Q: The target is a bacterial nitroreductase domain-containing protein: MARSKEADVARLYHLQSSHVRSRPLEPPFDADLQPIRFRTYVGSTRTPLPGRDFAIDAPLGAVLEQRRSHREFALRPMPIETLGRLLHASYGVRGTRNVEGVWSCDRPAPSAGARYPLEIYVATQAVEGVPDGLHHYDPRAHELELRREGLAHATLVDLTLGQDMILNSNVVVVITAVPFRTMWKYGQRGYRFLWLDAGHVGQNLYLVATAMGLGPVGIGGFYDEELKAFLALPAEEDTMYVVCIGQPAPAEGRKGP

The starting binder is a nanobody: QVKLQESGGGLVQPGESLTLSCAVSVRTLKYYALGWYRQAPGKQREMVASISHNDDTKYLDSVKGRFTVSRDNTKNTVKLQMNSLKPEDTAIYYCNAENLFTEGDANYWGQGTQVTVSS

The predicted pose of the binder on its target:
Amino acid sequence: MARSKEADVARLYHLQSSHVRSRPLEPPFDADLQPIRFRTYVGSTRTPLPGRDFAIDAPLGAVLEQRRSHREFALRPMPIETLGRLLHASYGVRGTRNVEGVWSCDRPAPSAGARYPLEIYVATQAVEGVPDGLHHYDPRAHELELRREGLAHATLVDLTLGQDMILNSNVVVVITAVPFRTMWKYGQRGYRFLWLDAGHVGQNLYLVATAMGLGPVGIGGFYDEELKAFLALPAEEDTMYVVCIGQPAPAEGRKGP
Amino acid sequence: QVKLQESGGGLVQPGESLTLSCAVSVRTLKYYALGWYRQAPGKQREMVASISHNDDTKYLDSVKGRFTVSRDNTKNTVKLQMNSLKPEDTAIYYCNAENLFTEGDANYWGQGTQVTVSS
């Protein structure tokens, strides 16, 4: 009964968000209804980040060959520069442009219509110069905005369905979206684009972390509404994906025979 | 780090029983799928029994009705009750845990315990 209902929802969304020749494309909503394009937490404690100078010098083919999920970490201090490079290279703002009076930003992931619906939160542990806690990433200022002081990692284990590797990680990246940033323009179809955007950023995190000798792992299972509440997200902002990043432990005979 | 430790192997006569146990070092076992695999000399590793996070079980056809897998999420253990053992059951038995809710292949293995059934 419940499983049948859940399958119906996914199939219904797929069919109703599909384009068909017999039906006009959904017009955009009024552009004046667009959400604010960048989240800001006024009054929060801010931590400036270095590493905006984008100098990751690794052969792309080698990084793609080496990229894998890592689930065993050795907890050691992480330089703040490493976090700064990770965030800027994965979803920073590289610049803005104006084409015929339309402003957009330039970011290292593709996004439908240059809508960039995502927000980035990081839970940190043992990052030098960064308080242990939950932060929001401000990509324009290249700064962290403190959201919750104190180590969040054990709570995130619970919220991610028992992903114990988090306990020895330096950074847990939570990717969120403000859906109407995209859906005002694309309607129901735009909901598909949110996950494509999140996937692009998730892969950037994998590749950039791998290039810097870090171990990433994507986590797709979590209690969505509880995680949203833990992050204190506004009502219009939803969780999309989680990527956990730590320093790989030395290889052992823990792999099967 | 996730560690698995098997116990309960040994040498037995045909028709006898053994209980294998595996201690799994995780915070919350209920999120894991668990299983037992075996490997005889010169053969490939094969699944013997599995138990899902919802307690659904599957068995290799040749052991069905003789072997029973169970889990105890409070004690962080998975067990394999092996009855009516045959010489063909001789192998190293490995405990397996799979993390179902992360990206990639998240399988963890024990070091194995020898089960020998005299011919």

How does it sit on the target?

A: All structures and outcomes here are model predictions, and none comes from an experiment. Numbering runs sequentially along each chain, with no antibody scheme.

The binder's CDR3 makes most of the contacts. Its Thr102 and Glu103 hydrogen-bond to Gly218 in a target strand, and the stretch from 102 to 106 lies along the target loop carrying Ser69 and Arg71. In CDR1, Arg27 and Tyr31 meet the target between Val157 and Asp164.

Q: After Arg27Lys in CDR1 and Ala106Leu in CDR3, how well does the binder bind?

A: Probably far less well than the starting design, which remains the template for further mutations. Arg27 packs on the target's Val157 and Asp164, and Ala106 on its Arg71, but the variant has no reliable pose. Lysine keeps the charge without arginine's flat tip, and leucine adds bulk; either could be responsible.

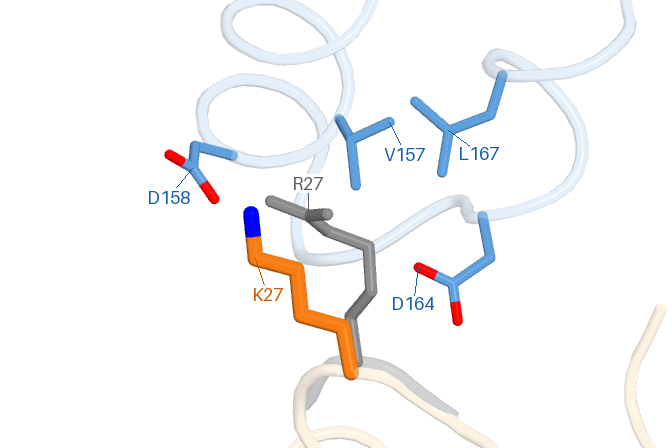
Arg27Lys overlaid on the earlier pose near Val157 and Asp164, with the old side chain gray, the new one orange and target residues blue. These views use one predicted model apiece and draw its polar contacts as dashes; a bond that most other predictions lack is treated as absent in the text.

Q: Do Tyr31Leu and Gly104Met compromise binding relative to the template?

A: Yes, the predicted loss is large, and both are dropped. In the template, Tyr31 rests on the target's Leu161 and Gly162 and hydrogen-bonds to Tyr223, while Gly104 in CDR3 grazes Ser69 and Arg71. Leucine cannot make that bond and methionine needs more room, but without a dependable pose these are only possible causes.

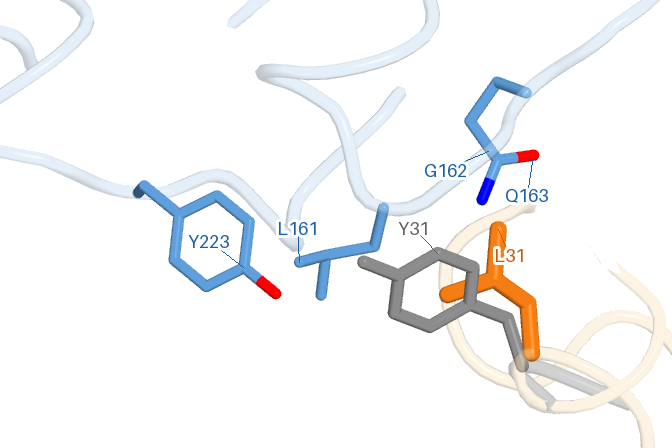
Tyr31Leu overlaid on the earlier pose beside the target's Leu161, Gly162 and Tyr223.

Q: Is Asn107Asp, in CDR3, predicted to improve on the template?

A: No, it is roughly equal and is not kept. Neither side chain touches the target steadily, which may be why the charge matters little. Elsewhere, the binder's Val26 and Tyr32 gain contact with the target's Asp164, while Ala106 leaves Arg71.

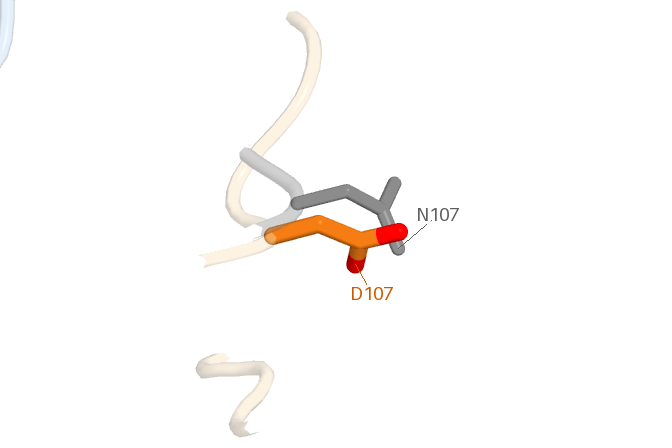
Asn107Asp, with no target residue close enough to be drawn.

Q: How well does the binder bind with Tyr31Leu alone?

A: Probably less well, so the template stands. The model again cannot place the binder with confidence, suggesting that leucine poorly replaces the ring against the target's Leu161, Gly162 and Tyr223. The drop is smaller than with Gly104Met included, so methionine may have added harm of its own.

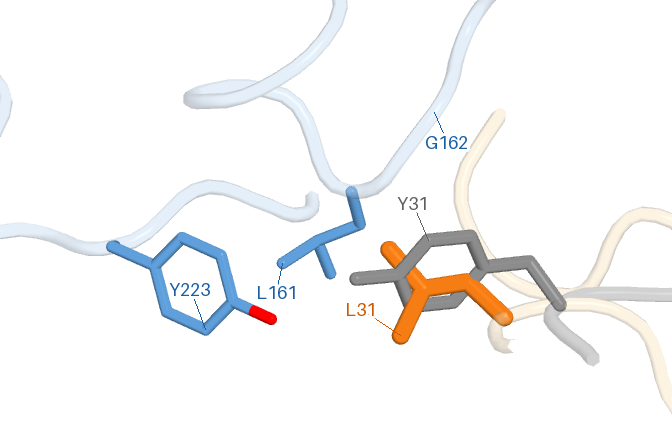
Tyr31Leu beside the target's Leu161, Gly162 and Tyr223.

Q: Does Glu103Phe, in CDR3, compromise binding?

A: No, it is a large predicted improvement and becomes the template. Phenylalanine keeps the backbone hydrogen bonds to the target's Ser69, Arg71 and Gly218, and still packs on Gly218 and Tyr241. It gives up glutamate's hydrogen bond to Tyr241, so this spot seems to prefer a nonpolar ring to a charge that is costly to bury. The binder's Thr102 also trades its bond to Gly218 for one to Arg71 and packs on Gln163 and Val217.

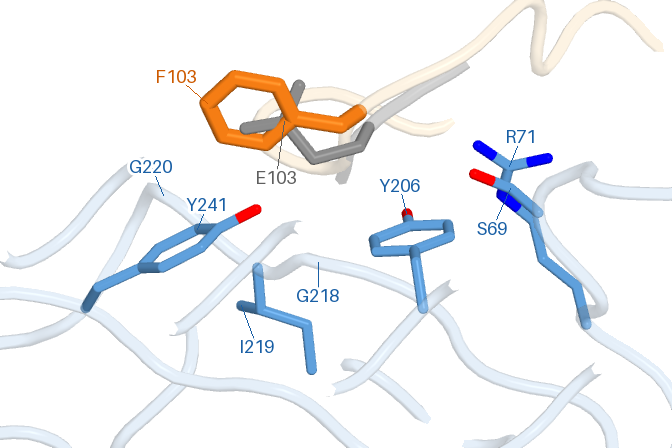
Glu103Phe among the target's Ser69, Arg71, Gly218 and Tyr241.

Q: Is Asn99Phe in CDR3, combined with Phe103Glu, expected to be an improvement?

A: No, it is a long step backward and is discarded. Asn99 can no longer hydrogen-bond to the target's Gln163, the ring at 103 is gone, and no convincing pose emerges. This is the starting design with only Asn99Phe added, so the loss of the pose points to Phe99, perhaps too bulky there.

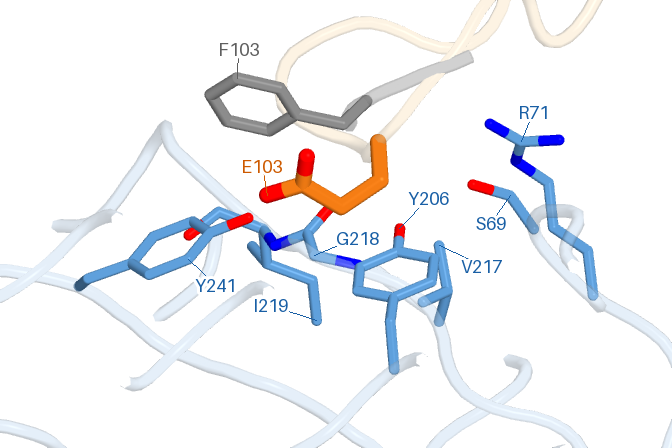
Phe103Glu overlaid on the earlier pose near the target's Gly218 and Tyr241.

Q: After Tyr31Pro, how well does it bind?

A: Probably about as well as before, and tyrosine stays. Proline keeps the packing on the target's Gly162, joined by the binder's Thr28, but loses Leu161 and Tyr223. The tyrosine's hydrogen bond therefore looks dispensable in this template. Proline may help shape CDR1 in a way leucine does not, though leucine was tried before Phe103 was present.

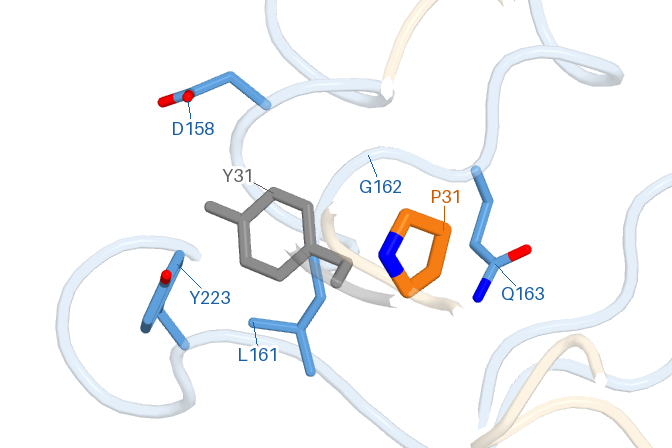
Tyr31Pro near the target's Leu161, Gly162 and Tyr223.

Q: Do Tyr31Asn and Phe103Thr compromise binding?

A: Yes, severely in the prediction, and neither is kept. Small polar side chains replace the rings lying against the target's Leu161 and Tyr241, and the pose becomes uncertain. Losing Phe103 is a plausible cause given its earlier benefit, but Asn31 may contribute.

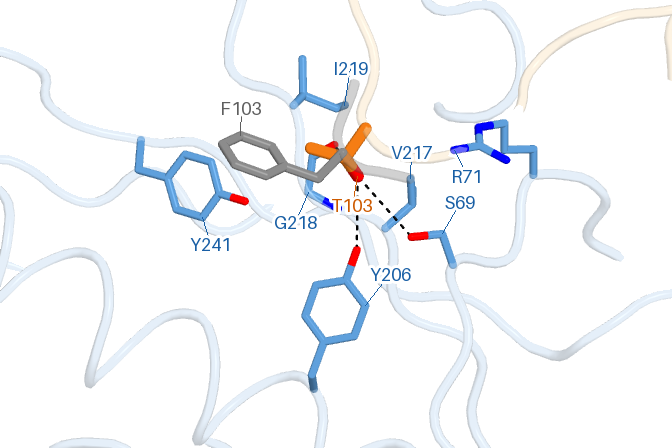
Phe103Thr near the target's Gly218, Ile219 and Tyr241.

Q: Is Asn99Ile predicted to be an improvement?

A: Yes, and it joins the template. Asparagine's hydrogen bond to the target's Gln163 gives way to light contact with Leu161, Gly162 and Gln163. The binder's Val2 and Val26 now pack on Asp164, Arg27 shifts its packing from Asp164 to Val157, and Thr102 loses its packing on Gln163 and Val217. A nonpolar side chain smaller than phenylalanine may help the loops settle, but its faint contacts do not explain the gain.

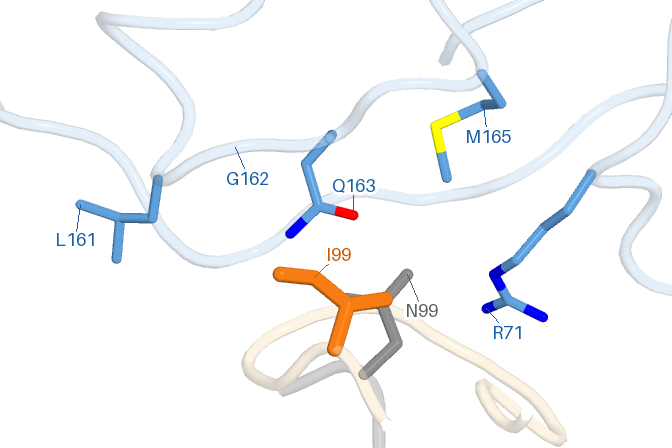
Asn99Ile beside the target's Leu161, Gly162 and Gln163.

Q: After Thr102His and Gly104Asn, how well does it bind?

A: Probably far less well, so both are dropped. Thr102's hydrogen bonds to the target's Arg71 and Gly218 are replaced by histidine packing on Arg71, Met165 and Val217. Asn104 gains a hydrogen bond to Ser69, but the binder's Phe103 loses its backbone bond to Arg71, and framework contacts with Gly256 and Pro257 disappear. Histidine may unseat the loop, although the two mutations cannot be separated.

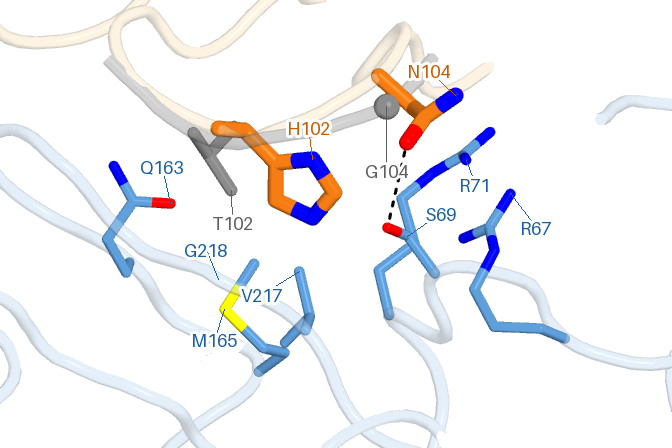
Thr102His and Gly104Asn among the target's Ser69, Arg71, Met165, Val217 and Gly218.

Q: Do Thr28Ser and Tyr32His, both in CDR1, compromise binding?

A: Yes, predicted binding falls, and the template is unchanged. Thr28 only brushes the target's Asp158, whereas Tyr32 hydrogen-bonds to Asp164 and the Gly162 backbone. Neither replacement holds a steady contact. The binder's Val2 and Val26 also leave Asp164, and Arg27 loses a salt bridge to Asp158. Histidine's shorter reach is the likelier cause, though it is not tested alone.

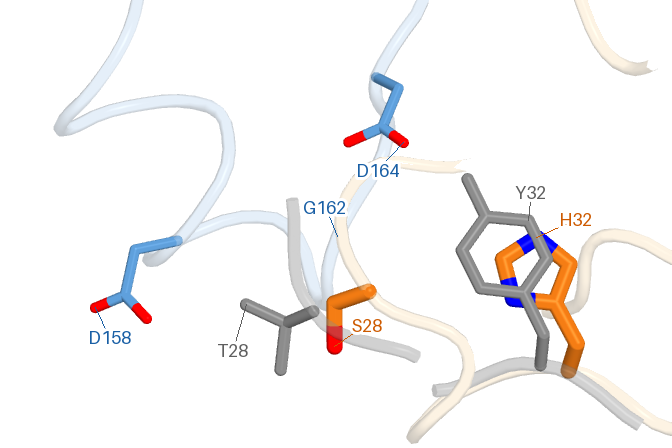
Thr28Ser and Tyr32His near the target's Asp158, Gly162 and Asp164.

Q: Is Asp105Asn, in CDR3, expected to improve on the template?

A: No, it comes out about level and is left aside. The backbone hydrogen bond to the target's Arg71 survives, although the binder's Trp109 loses contact with Gly256. The negative charge apparently adds little.

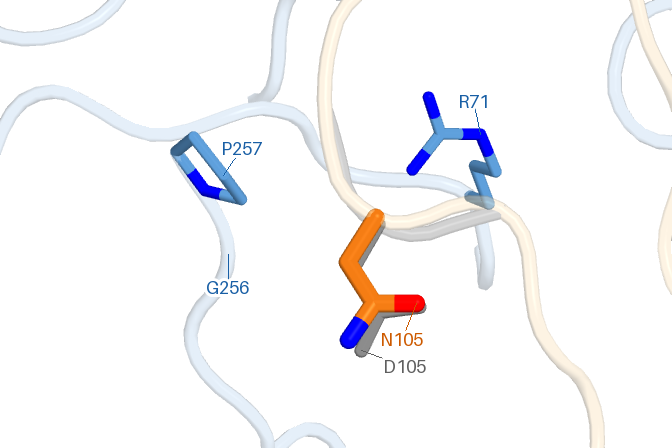
Asp105Asn near the target's Arg71, Gly256 and Pro257.

Q: And how well does it bind after Asp105Pro?

A: Probably as well as before, so aspartate stays. Proline also keeps the backbone bond to the target's Arg71, and the binder's Gly104 adds another. Position 105 seems to work through its carbonyl oxygen, which all three residues offer.

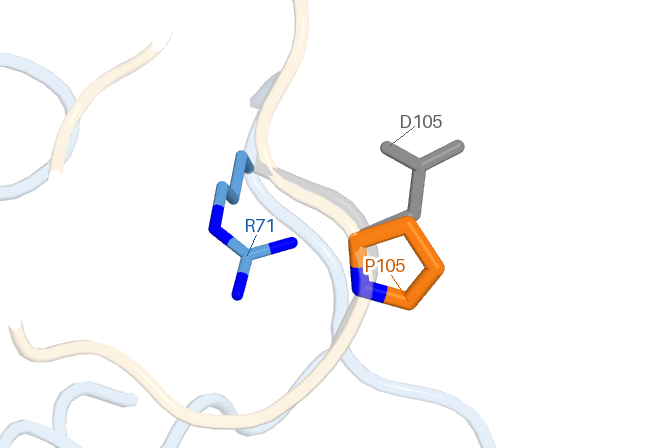
Asp105Pro beside the target's Arg71.

Q: Do Gly104Glu and Tyr108Trp, both in CDR3, compromise binding?

A: No, they improve it in the prediction, and both are kept. Where glycine hardly touched the target, glutamate forms a salt bridge with Arg67, hydrogen-bonds to Ser69 and makes a backbone bond to Arg71. Trp108 packs on Arg71 as tyrosine did and adds a hydrogen bond to Glu72. An acid suits this arginine-rich loop, and a broad ring can lie against an arginine, but neither mutation can claim the gain alone.

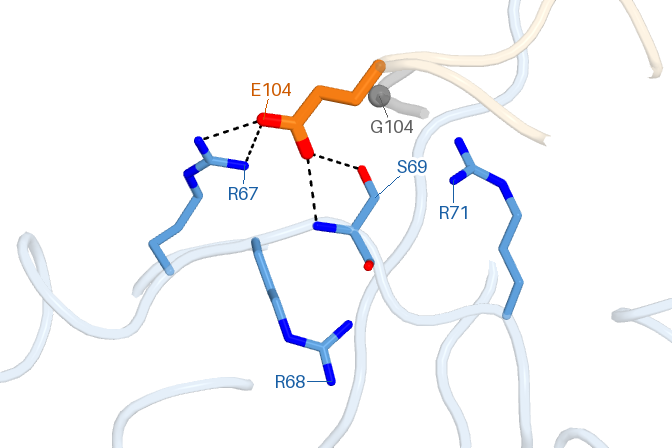
Gly104Glu beside the target's Arg67, Arg68, Ser69 and Arg71.

Q: Which design is best overall?

A: The one combining Asn99Ile, Glu103Phe, Gly104Glu and Tyr108Trp. It has a confidently modelled interface and is predicted to bind far better than the start.

Its sequence is: QVKLQESGGGLVQPGESLTLSCAVSVRTLKYYALGWYRQAPGKQREMVASISHNDDTKYLDSVKGRFTVSRDNTKNTVKLQMNSLKPEDTAIYYCNAEILFTFEDANWWGQGTQVTVSS

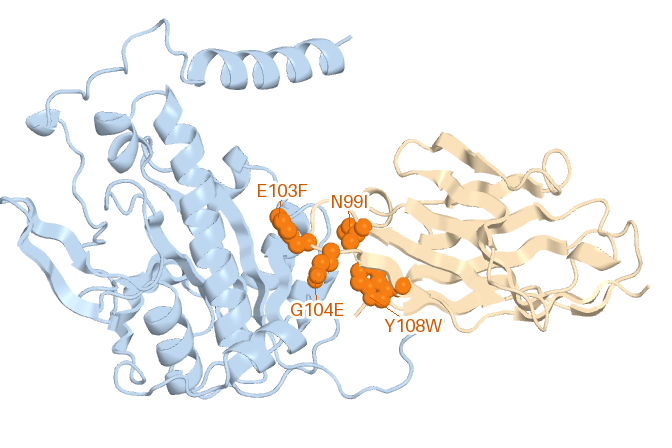
The final complex, with the target pale blue, the binder pale orange and side chains that differ from the start as orange spheres.

Q: What does this target want from a binder?

A: The predictions favor a CDR3 whose backbone bonds to the target's Ser69, Arg71 and Gly218, with an aromatic ring at binder position 103 against Tyr241 and a medium-sized nonpolar residue at 99. They also favor an acid at 104 facing Arg67 together with tryptophan at 108 on Arg71. The best design retains the small hydrogen-bonding Thr102, along with Arg27 and Tyr32 facing the target between Val157 and Asp164.

Positions 105 and 107 tolerate the changes tried, and 31 accepts tyrosine or proline. The predictions argue against leucine at 31, phenylalanine at 99 and a return to glutamate at 103. More tentatively, since these mutations come only in pairs, they discourage enlarging 102 or 106, putting methionine at 104, or shortening 27, 32 or 103.